# Fitting an antibody to the helices of a Ska2 domain

Charged side chains are costly to pull out of water, while greasy ones need a snug cover. A binder faces both problems on the Ska2 N-terminal domain-containing protein from Delphacidae, whose helices mix acids and bases with hydrophobic residues.

The target: MESAMVNLERSVKKTDGILDNIVWKLDEFEKEITDDTVKAQTEDTVMNLLDSVTQVREDYEHLRRELQQVQELQRSVRAKLRYKTTQVEKNMQELRLKLSQTAMNSH

The starting antibody Fv: VH: DVQLVESGGGLVQPGGSRKLSCAASGFTFSDYRMHWVRQAPEMGLEWVAYILSDGSYQYYGDTVKGRFTISRDNPKNTLFLQMTSLRSEDTAMYYCARLISLYPYSTDQSDYWGQGTSVTVSS VL: NIMLTQSPSSLAVSAGERVTMSCKSTQSLYSRFVQLNKLAWYQQKPGQSPKLLIYWASTRASGVPDRFTGSGSGTDFTLTINSVQPEDLAVYYCHQMSSGSTFGGGTKLEIK

Predicted structure:
């Protein structure tokens, strides 16, 4: 459980880093399209973008599957916590009642 | 937990050279675009340069272009700024920074700045 | 190159007052690919490193009080502090990442 959470966090951060680079490259590509002087470089830029998009798609699909697993685990943990919290509250309420009765009996 | 520690500043003569270092810890350095930002005494912030997470591209401010070189050593978690042909207007506190992601849905949209290292170019 | 012009260069207000400050860009900061403006606001208190307040023009960074509000789009952006507190004494910078990186000249806020 904890190892899967750490691996998921690492994968998300790595993908975020790749996406930061991709957004940067897309912004540069947009500028190159509007610049008359860079038309000869367009083929290399497109090939680099296609490679980057393919890699990001594969990493994103893996991340989505891991995220679904984490969401199911989170839901299960919340349900267990809610149940245990309710039981603790009931036990505390019963203990407070017993302490009040003990305090009234002592003089 | 995230720490950025700059070093390598000091007094330099005009026309001289200086290499600044920034040691990073508490995060996976190779996942992040890194920046150098400077601030002259009693002045505003001036962006100096940034470098992509894999080192593939570097960008420079107009005032330092051709004189400064940003680089990174990802295995050693270290960012560098090689400064040459230094001028009095380069006198400043130099900050190493990890700024926000350009990807809007990044889970880590926090900024981190070092304490800075001072460079004084004395004429 | 994108230039950012901040106004006013300084202002002084009493605690509890509302302040606004402007950041104007020579070019649009809107990104078609992410459909957001690449504009951030930073706070720098005396003797400290800068700290992120607002990113993507209007998104508040973690731990930043609700009194800080960013707005605007394209070339015109505004930072608003709805009820200024004594600890808000700082210089405020806008920052763009649409083309390279640029900081504005800053707006110094003083509390009387």
């Amino acid at each position: 459980m904890e190892s899967a959470m750490v691996n998921l966090e690492r994968s998300v951060k790595k993908t975020d880093g790749i996406l930061d680079n991709i957004v940067w490259k897309l912004d540069e590509f947009e500028k190159e399209i509007t610049d008359d002087t860079v038309k000869a470089q367009t083929e290399d830029t497109v090939m680099n973008l296609l490679d980057s998009v393919t890699q990001v798609r594969e990493d994103y699909e893996h991340l989505r599957r891991e995220l679904q697993q984490v969401q199911e685990l989170q839901r299960s943990v919340r349900a267990k916590l809610r149940y245990k919290t309710t039981q603790v509250e009931k036990n505390m309420q019963e203990l407070r009642l017993k302490l009040s009765q003990t305090a009234m009996n002592s003089h | 937990d995230v720490q950025l520690v700059e070093s390598g500043g000091g007094l330099v003569q005009p026309g001289g050279s200086r290499k600044l270092s920034c040691a990073a810890s508490g995060f996976t350095f190779s996942d992040y675009r890194m920046h150098w930002v400077r601030q002259a005494p009693e002045m505003g912030l001036e962006w100096v340069a940034y470098i992509l997470s894999d080192g593939s591209y570097q960008y420079y401010g107009d005032t330092v272009k051709g004189r400064f070189t940003i680089s990174r050593d990802n295995p050693k978690n270290t960012l560098f700024l090689q400064m040459t042909s230094l001028r009095s207007e380069d006198t400043a506190m130099y900050y190493c920074a990890r700024l926000i992601s350009l990807y809007p849905y990044s889970t880590d949209q926090s900024d981190y700045w070092g304490q800075g290292t001072s460079v004084t170019v004395s004429s | 190159n994108i230039m950012l012009t901040q106004s006013p260069s300084s202002l002084a207000v009493s605690a509890g007052e509302r302040v606004t400050m402007s950041c104007k860009s020579t070019q649009s900061l809107y990104s078609r690919f992410v459909q957001l403006n690449k504009l951030a606001w930073y706070q720098q208190k005396p003797g400290q490193s800068p700290k992120l307040l607002i990113y993507w023009a209007s998104t508040r960074a973690s731990g930043v009080p609700d009194r800080f509000t960013g707005s605007g789009s394209g070339t015109d952006f505004t930072l608003t502090i709805n009820s200024v507190q004594p600890e808000d004494l700082a210089v405020y910078y806008c920052h763009q990442m649409s083309s390279g990186s640029t900081f504005g000249g800053g707006t110094k806020l003083e509390i009387k």

Every structure and binding effect here comes from computation rather than experiment. Each trial mutates the parent, the best design so far. Antibody residues, numbered sequentially along each chain, are marked heavy or light; all others are the target's.

## Heavy L52R/L102I

Heavy Leu52 (CDR-H2) rests on Asn21 and Trp24. Heavy Leu102 (CDR-H3) touches Val23 and Trp24, its backbone hydrogen-bonding to Asp20. How does L52R/L102I rate for binding?

Harmful, the model predicts, and no reliable pose emerges. Either added charge or altered branching could disturb the packing around Trp24.

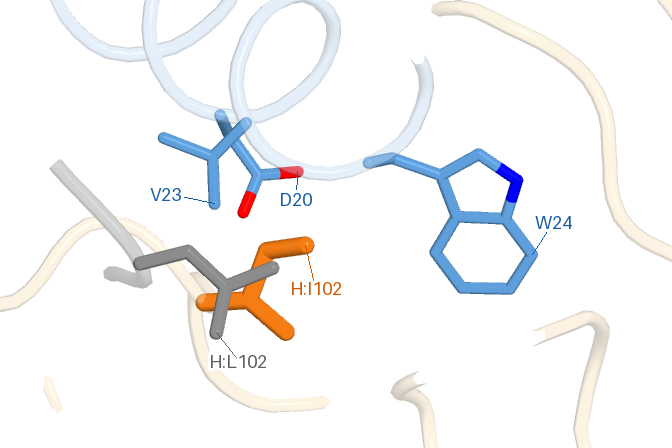
Heavy L102I near Asp20, Val23 and Trp24, with the old side chain gray, the new orange and target residues blue. The close-ups each come from a single predicted structure, whose polar contacts are dashed; the text goes by what most predictions agree on, which may be fewer bonds.

## Light K38F

Light Lys38 (CDR-L1) forms a salt bridge with Asp27. How does K38F change affinity?

It probably lowers predicted affinity. The pose is uncertain, but phenylalanine cannot offer the acid a countercharge.

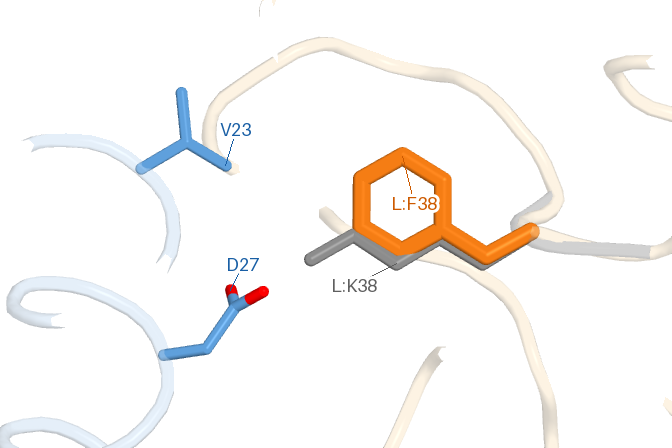
Light K38F, overlaid on the parent's pose, near Val23 and Asp27.

## Heavy S106L

Heavy Ser106 (CDR-H3) lies against Asp16. What happens to binding with S106L?

Modelled binding deteriorates, with no dependable placement. A bulky hydrocarbon is plausibly a poor neighbor for a carboxylate.

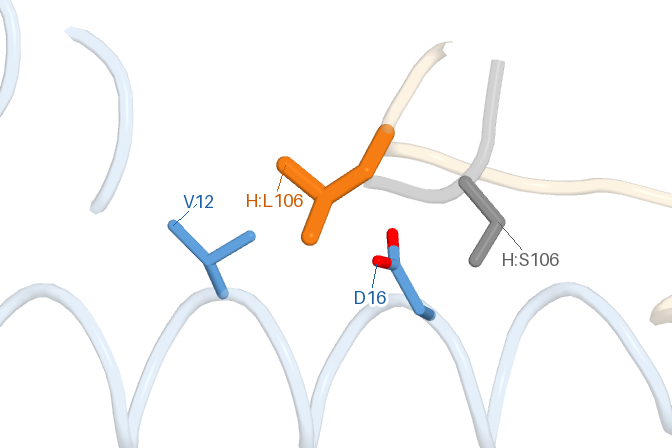
Heavy S106L, overlaid on the parent's pose, near Val12 and Asp16.

## Light F33V

Light Phe33 (CDR-L1) spans Leu26, Asp27 and Glu30. Where does F33V leave binding?

Better off, by prediction, making this the new parent. Valine keeps Leu26, and light Arg32 loses its bridge to Glu30. Meanwhile heavy Tyr103 reaches Arg57, and heavy Tyr105 reaches Thr54 and Arg57. The smaller side chain may let the antibody settle differently.

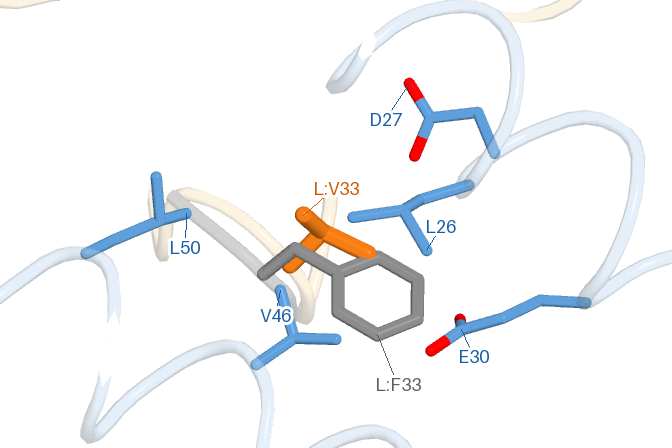
Light F33V near Leu26, Asp27 and Glu30, with the old binder overlaid on the new pose.

## Heavy S101R and light R32H

Heavy Ser101 hydrogen-bonds to Asp20, and light Arg32 now pairs with Glu43. What do S101R/R32H do to affinity?

Predicted affinity falls sharply, and the pose is unresolved. Arginine may crowd CDR-H3, or mostly neutral histidine may forfeit the salt bridge.

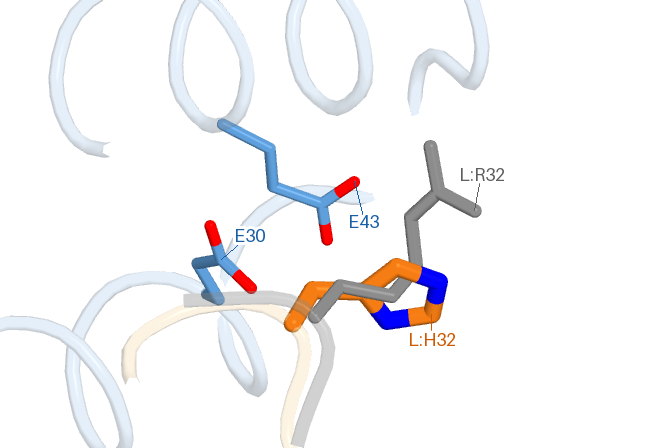
Light R32H, overlaid on the parent's pose, near Glu30 and Glu43.

## Heavy S101V

Heavy Ser101 still bonds to Asp20. How does binding respond to S101V alone?

It is expected to weaken, again without a trustworthy pose. Valine and arginine are both larger than serine, so space may matter as much as the hydroxyl.

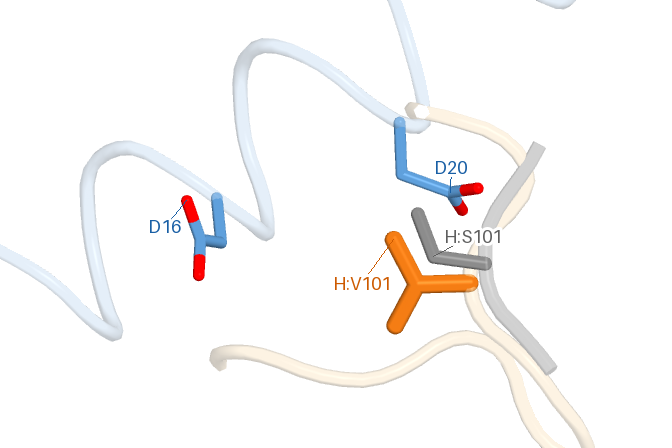
Heavy S101V beside Asp16 and Asp20.

## Heavy R33K

Heavy Arg33 (CDR-H1) makes a salt bridge to Asp20. How does R33K rate?

Most likely harmful in the model. The bridge survives and CDR-H2 gains contacts with Lys25, but heavy Tyr57 leaves Trp24 and light Gln35 leaves Met47. Arginine's broad tip may position the antibody in a way charge alone cannot.

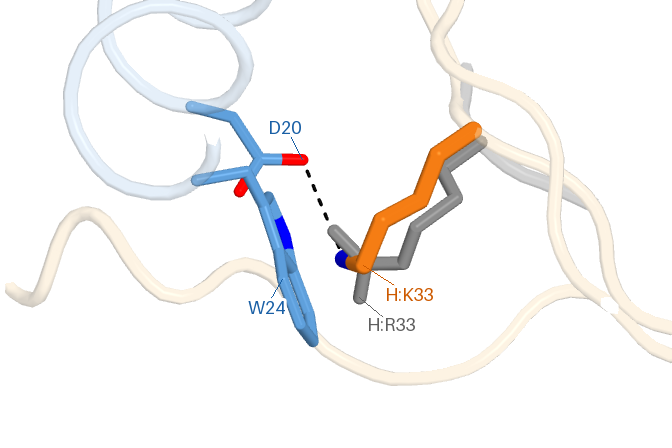
Heavy R33K beside Asp20 and Trp24.

## Heavy D54E and light Q35K/S98G

Heavy Asp54 grazes Asn21, light Gln35 sits on Met47, and light Ser98 makes a backbone hydrogen bond with Lys31. How do D54E/Q35K/S98G change affinity?

Predicted affinity hardly moves, so the parent stays. Light Lys35 only brushes Met47 and Asp51, and the other two make no lasting contact, suggesting these positions are peripheral.

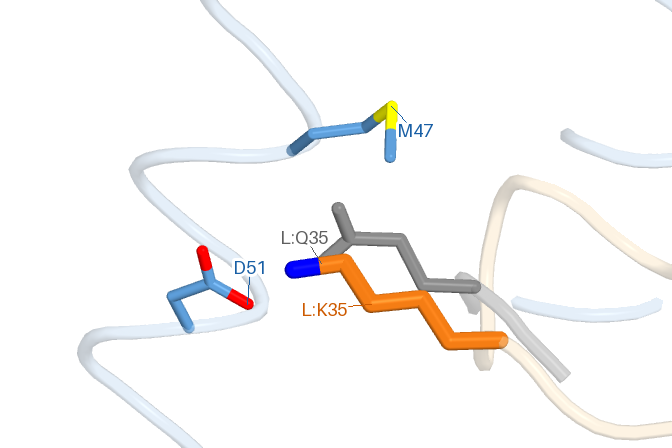
Light Q35K near Met47 and Asp51.

## Heavy T107I and light L36K

Heavy Thr107 (CDR-H3) hydrogen-bonds to Asp16 through both side chain and backbone; light Leu36 has no stable contact. What happens with T107I/L36K?

Computed binding improves, and both mutations carry forward. Isoleucine keeps the backbone bond and adds packing against Val12 and Lys13. Light Lys36 stays clear of the target, while light Arg32 gains Ala40, Asp44 and Met47. Heavy Ser101 loses its Asp20 bond. The extra hydrophobic burial plausibly helps, though neither mutation is tested alone.

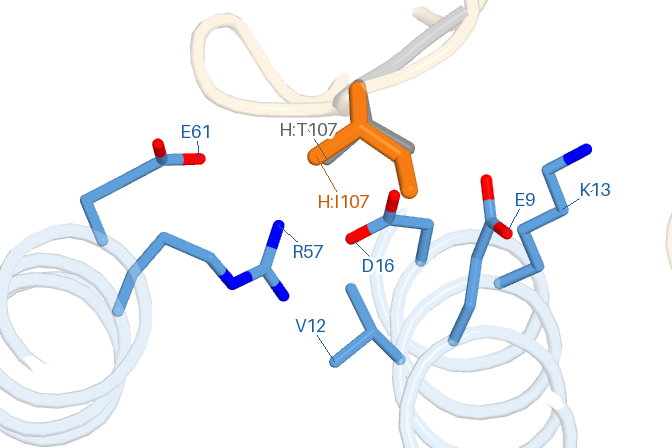
Heavy T107I near Val12, Lys13 and Asp16.

## Heavy Y57L/Y59N/Y105K

In CDR-H2, heavy Tyr57 leans on Lys25 and heavy Tyr59 on Glu28; heavy Tyr105 contacts Thr54 and Arg57. How does Y57L/Y59N/Y105K rate?

Beneficial, according to the prediction, and all three join the parent. Leucine covers Lys25 and Glu28, asparagine hydrogen-bonds to Glu28, and lysine keeps only Thr54. Heavy Tyr50 also bonds to Glu28, so better polar pairing may contribute, but the credit cannot be divided.

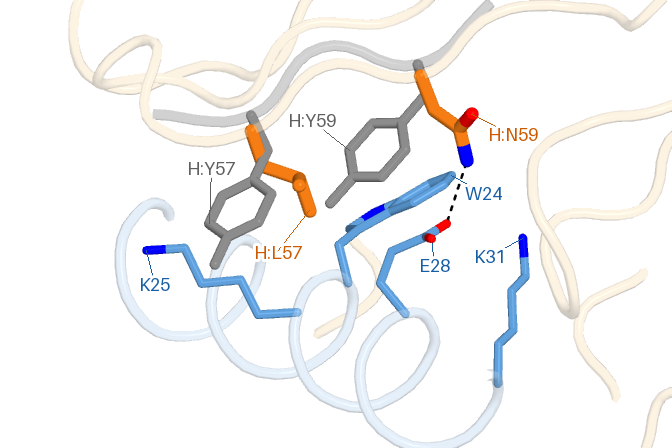
Heavy Y57L/Y59N near Lys25 and Glu28.

## Heavy Y50E/D54L

Heavy Tyr50 lies against Trp24 and bonds to Glu28, while heavy Asp54 skims Asn21 and Lys25. What does Y50E/D54L do to affinity?

Modelled affinity drops steeply, leaving no convincing pose. Replacing a ring with an acid next to Glu28 invites repulsion, though D54L may share the blame.

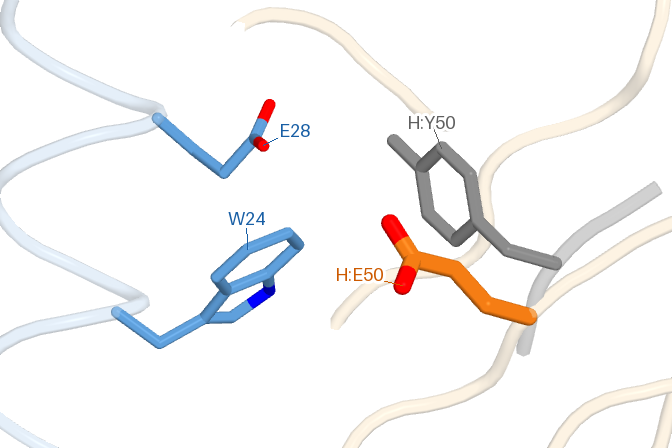
Heavy Y50E beside Trp24 and Glu28.

## Heavy L102M/I107H

Heavy Leu102 touches Val23 and Trp24, and heavy Ile107 touches Val12 and Lys13. How does binding fare with L102M/I107H?

Predicted binding stays level, and neither is kept. Methionine preserves leucine's contacts, while histidine trades Val12 for another bond to Asp16. Both retain their backbone hydrogen bonds, which may explain the tolerance.

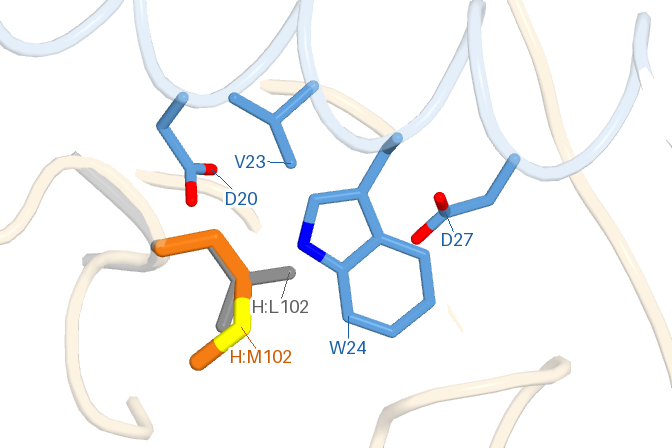
Heavy L102M near Asp20, Val23 and Trp24.

## Heavy D54Q/Y103I

Heavy Asp54 remains at the rim, while heavy Tyr103 contacts Asp16, Leu19 and Leu50 and hydrogen-bonds to Thr54. How does D54Q/Y103I rate?

Severely harmful, the model suggests, and it cannot place the antibody reliably. Isoleucine lacks tyrosine's reach and hydroxyl, making it the likelier cause, although D54Q cannot be cleared.

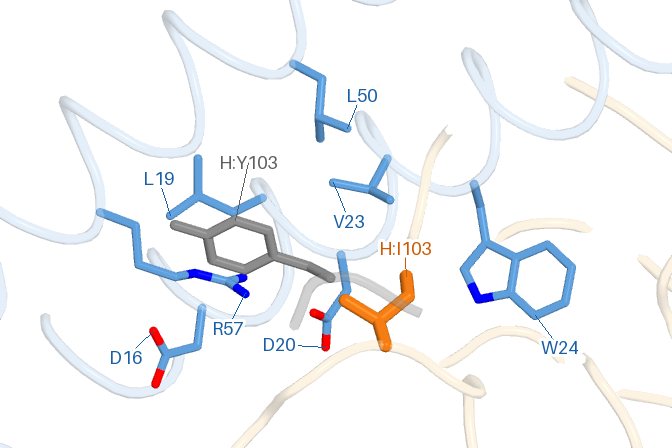
Heavy Y103I near Asp16, Leu19 and Leu50.

## Heavy Y50W

Heavy Tyr50 contacts both Trp24 and Glu28. How does Y50W change affinity?

Computed affinity is about the same, so tyrosine stays. Tryptophan keeps Trp24 but loses the Glu28 bond, while light Ser99 picks up Trp24 and Asp27. Aromatic packing may matter more here than the hydroxyl.

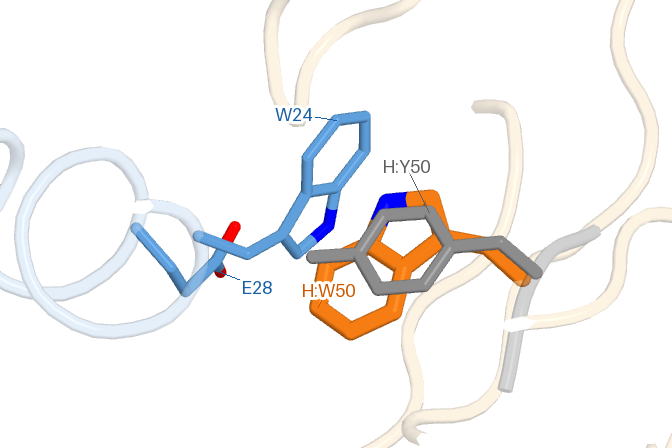
Heavy Y50W beside Trp24 and Glu28.

## Light V33T

Light Val33 now nestles among Leu26, Glu43, Val46 and Met47. What happens to binding with V33T?

It is predicted to deteriorate. Threonine keeps only Leu26 and Val46, and CDR-H2 loses some contact with Glu28. The shapes are similar, so a hydroxyl probably sits poorly in this largely greasy patch.

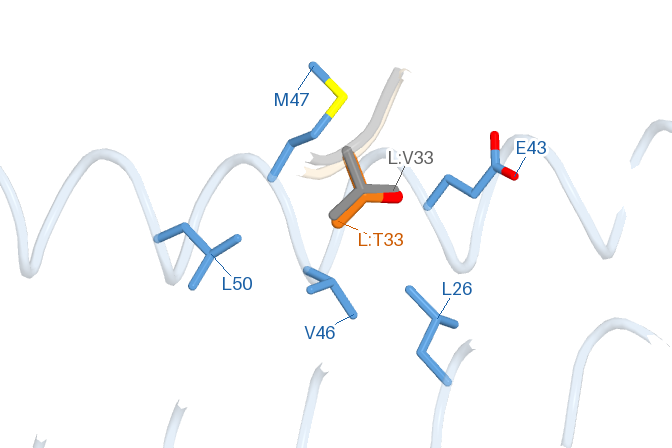
Light V33T near Leu26, Glu43, Val46 and Met47.

## What this target wants

The best design carries heavy Y57L/Y59N/Y105K/T107I and light F33V/L36K. Its predicted binding is far better than the start's, with moderate confidence in the interface.

Its sequence: VH: DVQLVESGGGLVQPGGSRKLSCAASGFTFSDYRMHWVRQAPEMGLEWVAYILSDGSLQNYGDTVKGRFTISRDNPKNTLFLQMTSLRSEDTAMYYCARLISLYPKSIDQSDYWGQGTSVTVSS VL: NIMLTQSPSSLAVSAGERVTMSCKSTQSLYSRVVQKNKLAWYQQKPGQSPKLLIYWASTRASGVPDRFTGSGSGTDFTLTINSVQPEDLAVYYCHQMSSGSTFGGGTKLEIK

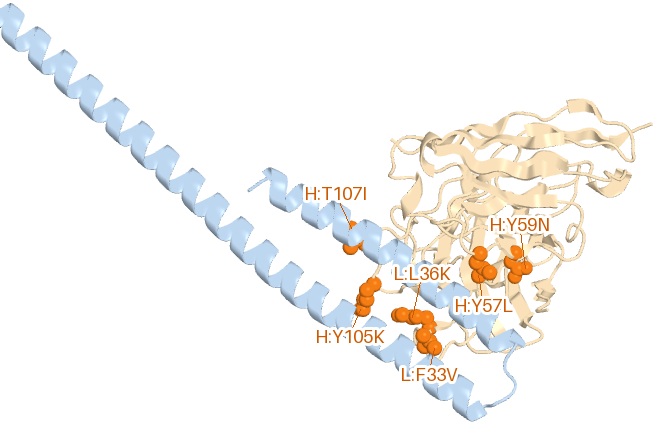
The final complex, with the target pale blue, the binder pale orange and mutated side chains as orange spheres.

The predictions favor hydrophobic cover for Trp24: an aromatic at heavy 50, leucine at heavy 52, and leucine or methionine at heavy 102. They also favor tyrosine at heavy 103, against Leu19 and Leu50, and a compact nonpolar residue at light 33.

The acids call for partners: heavy Arg33 for Asp20, light Lys38 for Asp27, light Arg32 for Glu43 and Asp44, and hydrogen bonds to Glu28, as from heavy Asn59. Heavy 107 holds Asp16 through its backbone and appears to accept isoleucine or histidine.

The models argue against enlarging the serines at heavy 101 and 106, removing those positive charges, or putting a hydroxyl at light 33. With less certainty, they also warn against adding charge beside Trp24.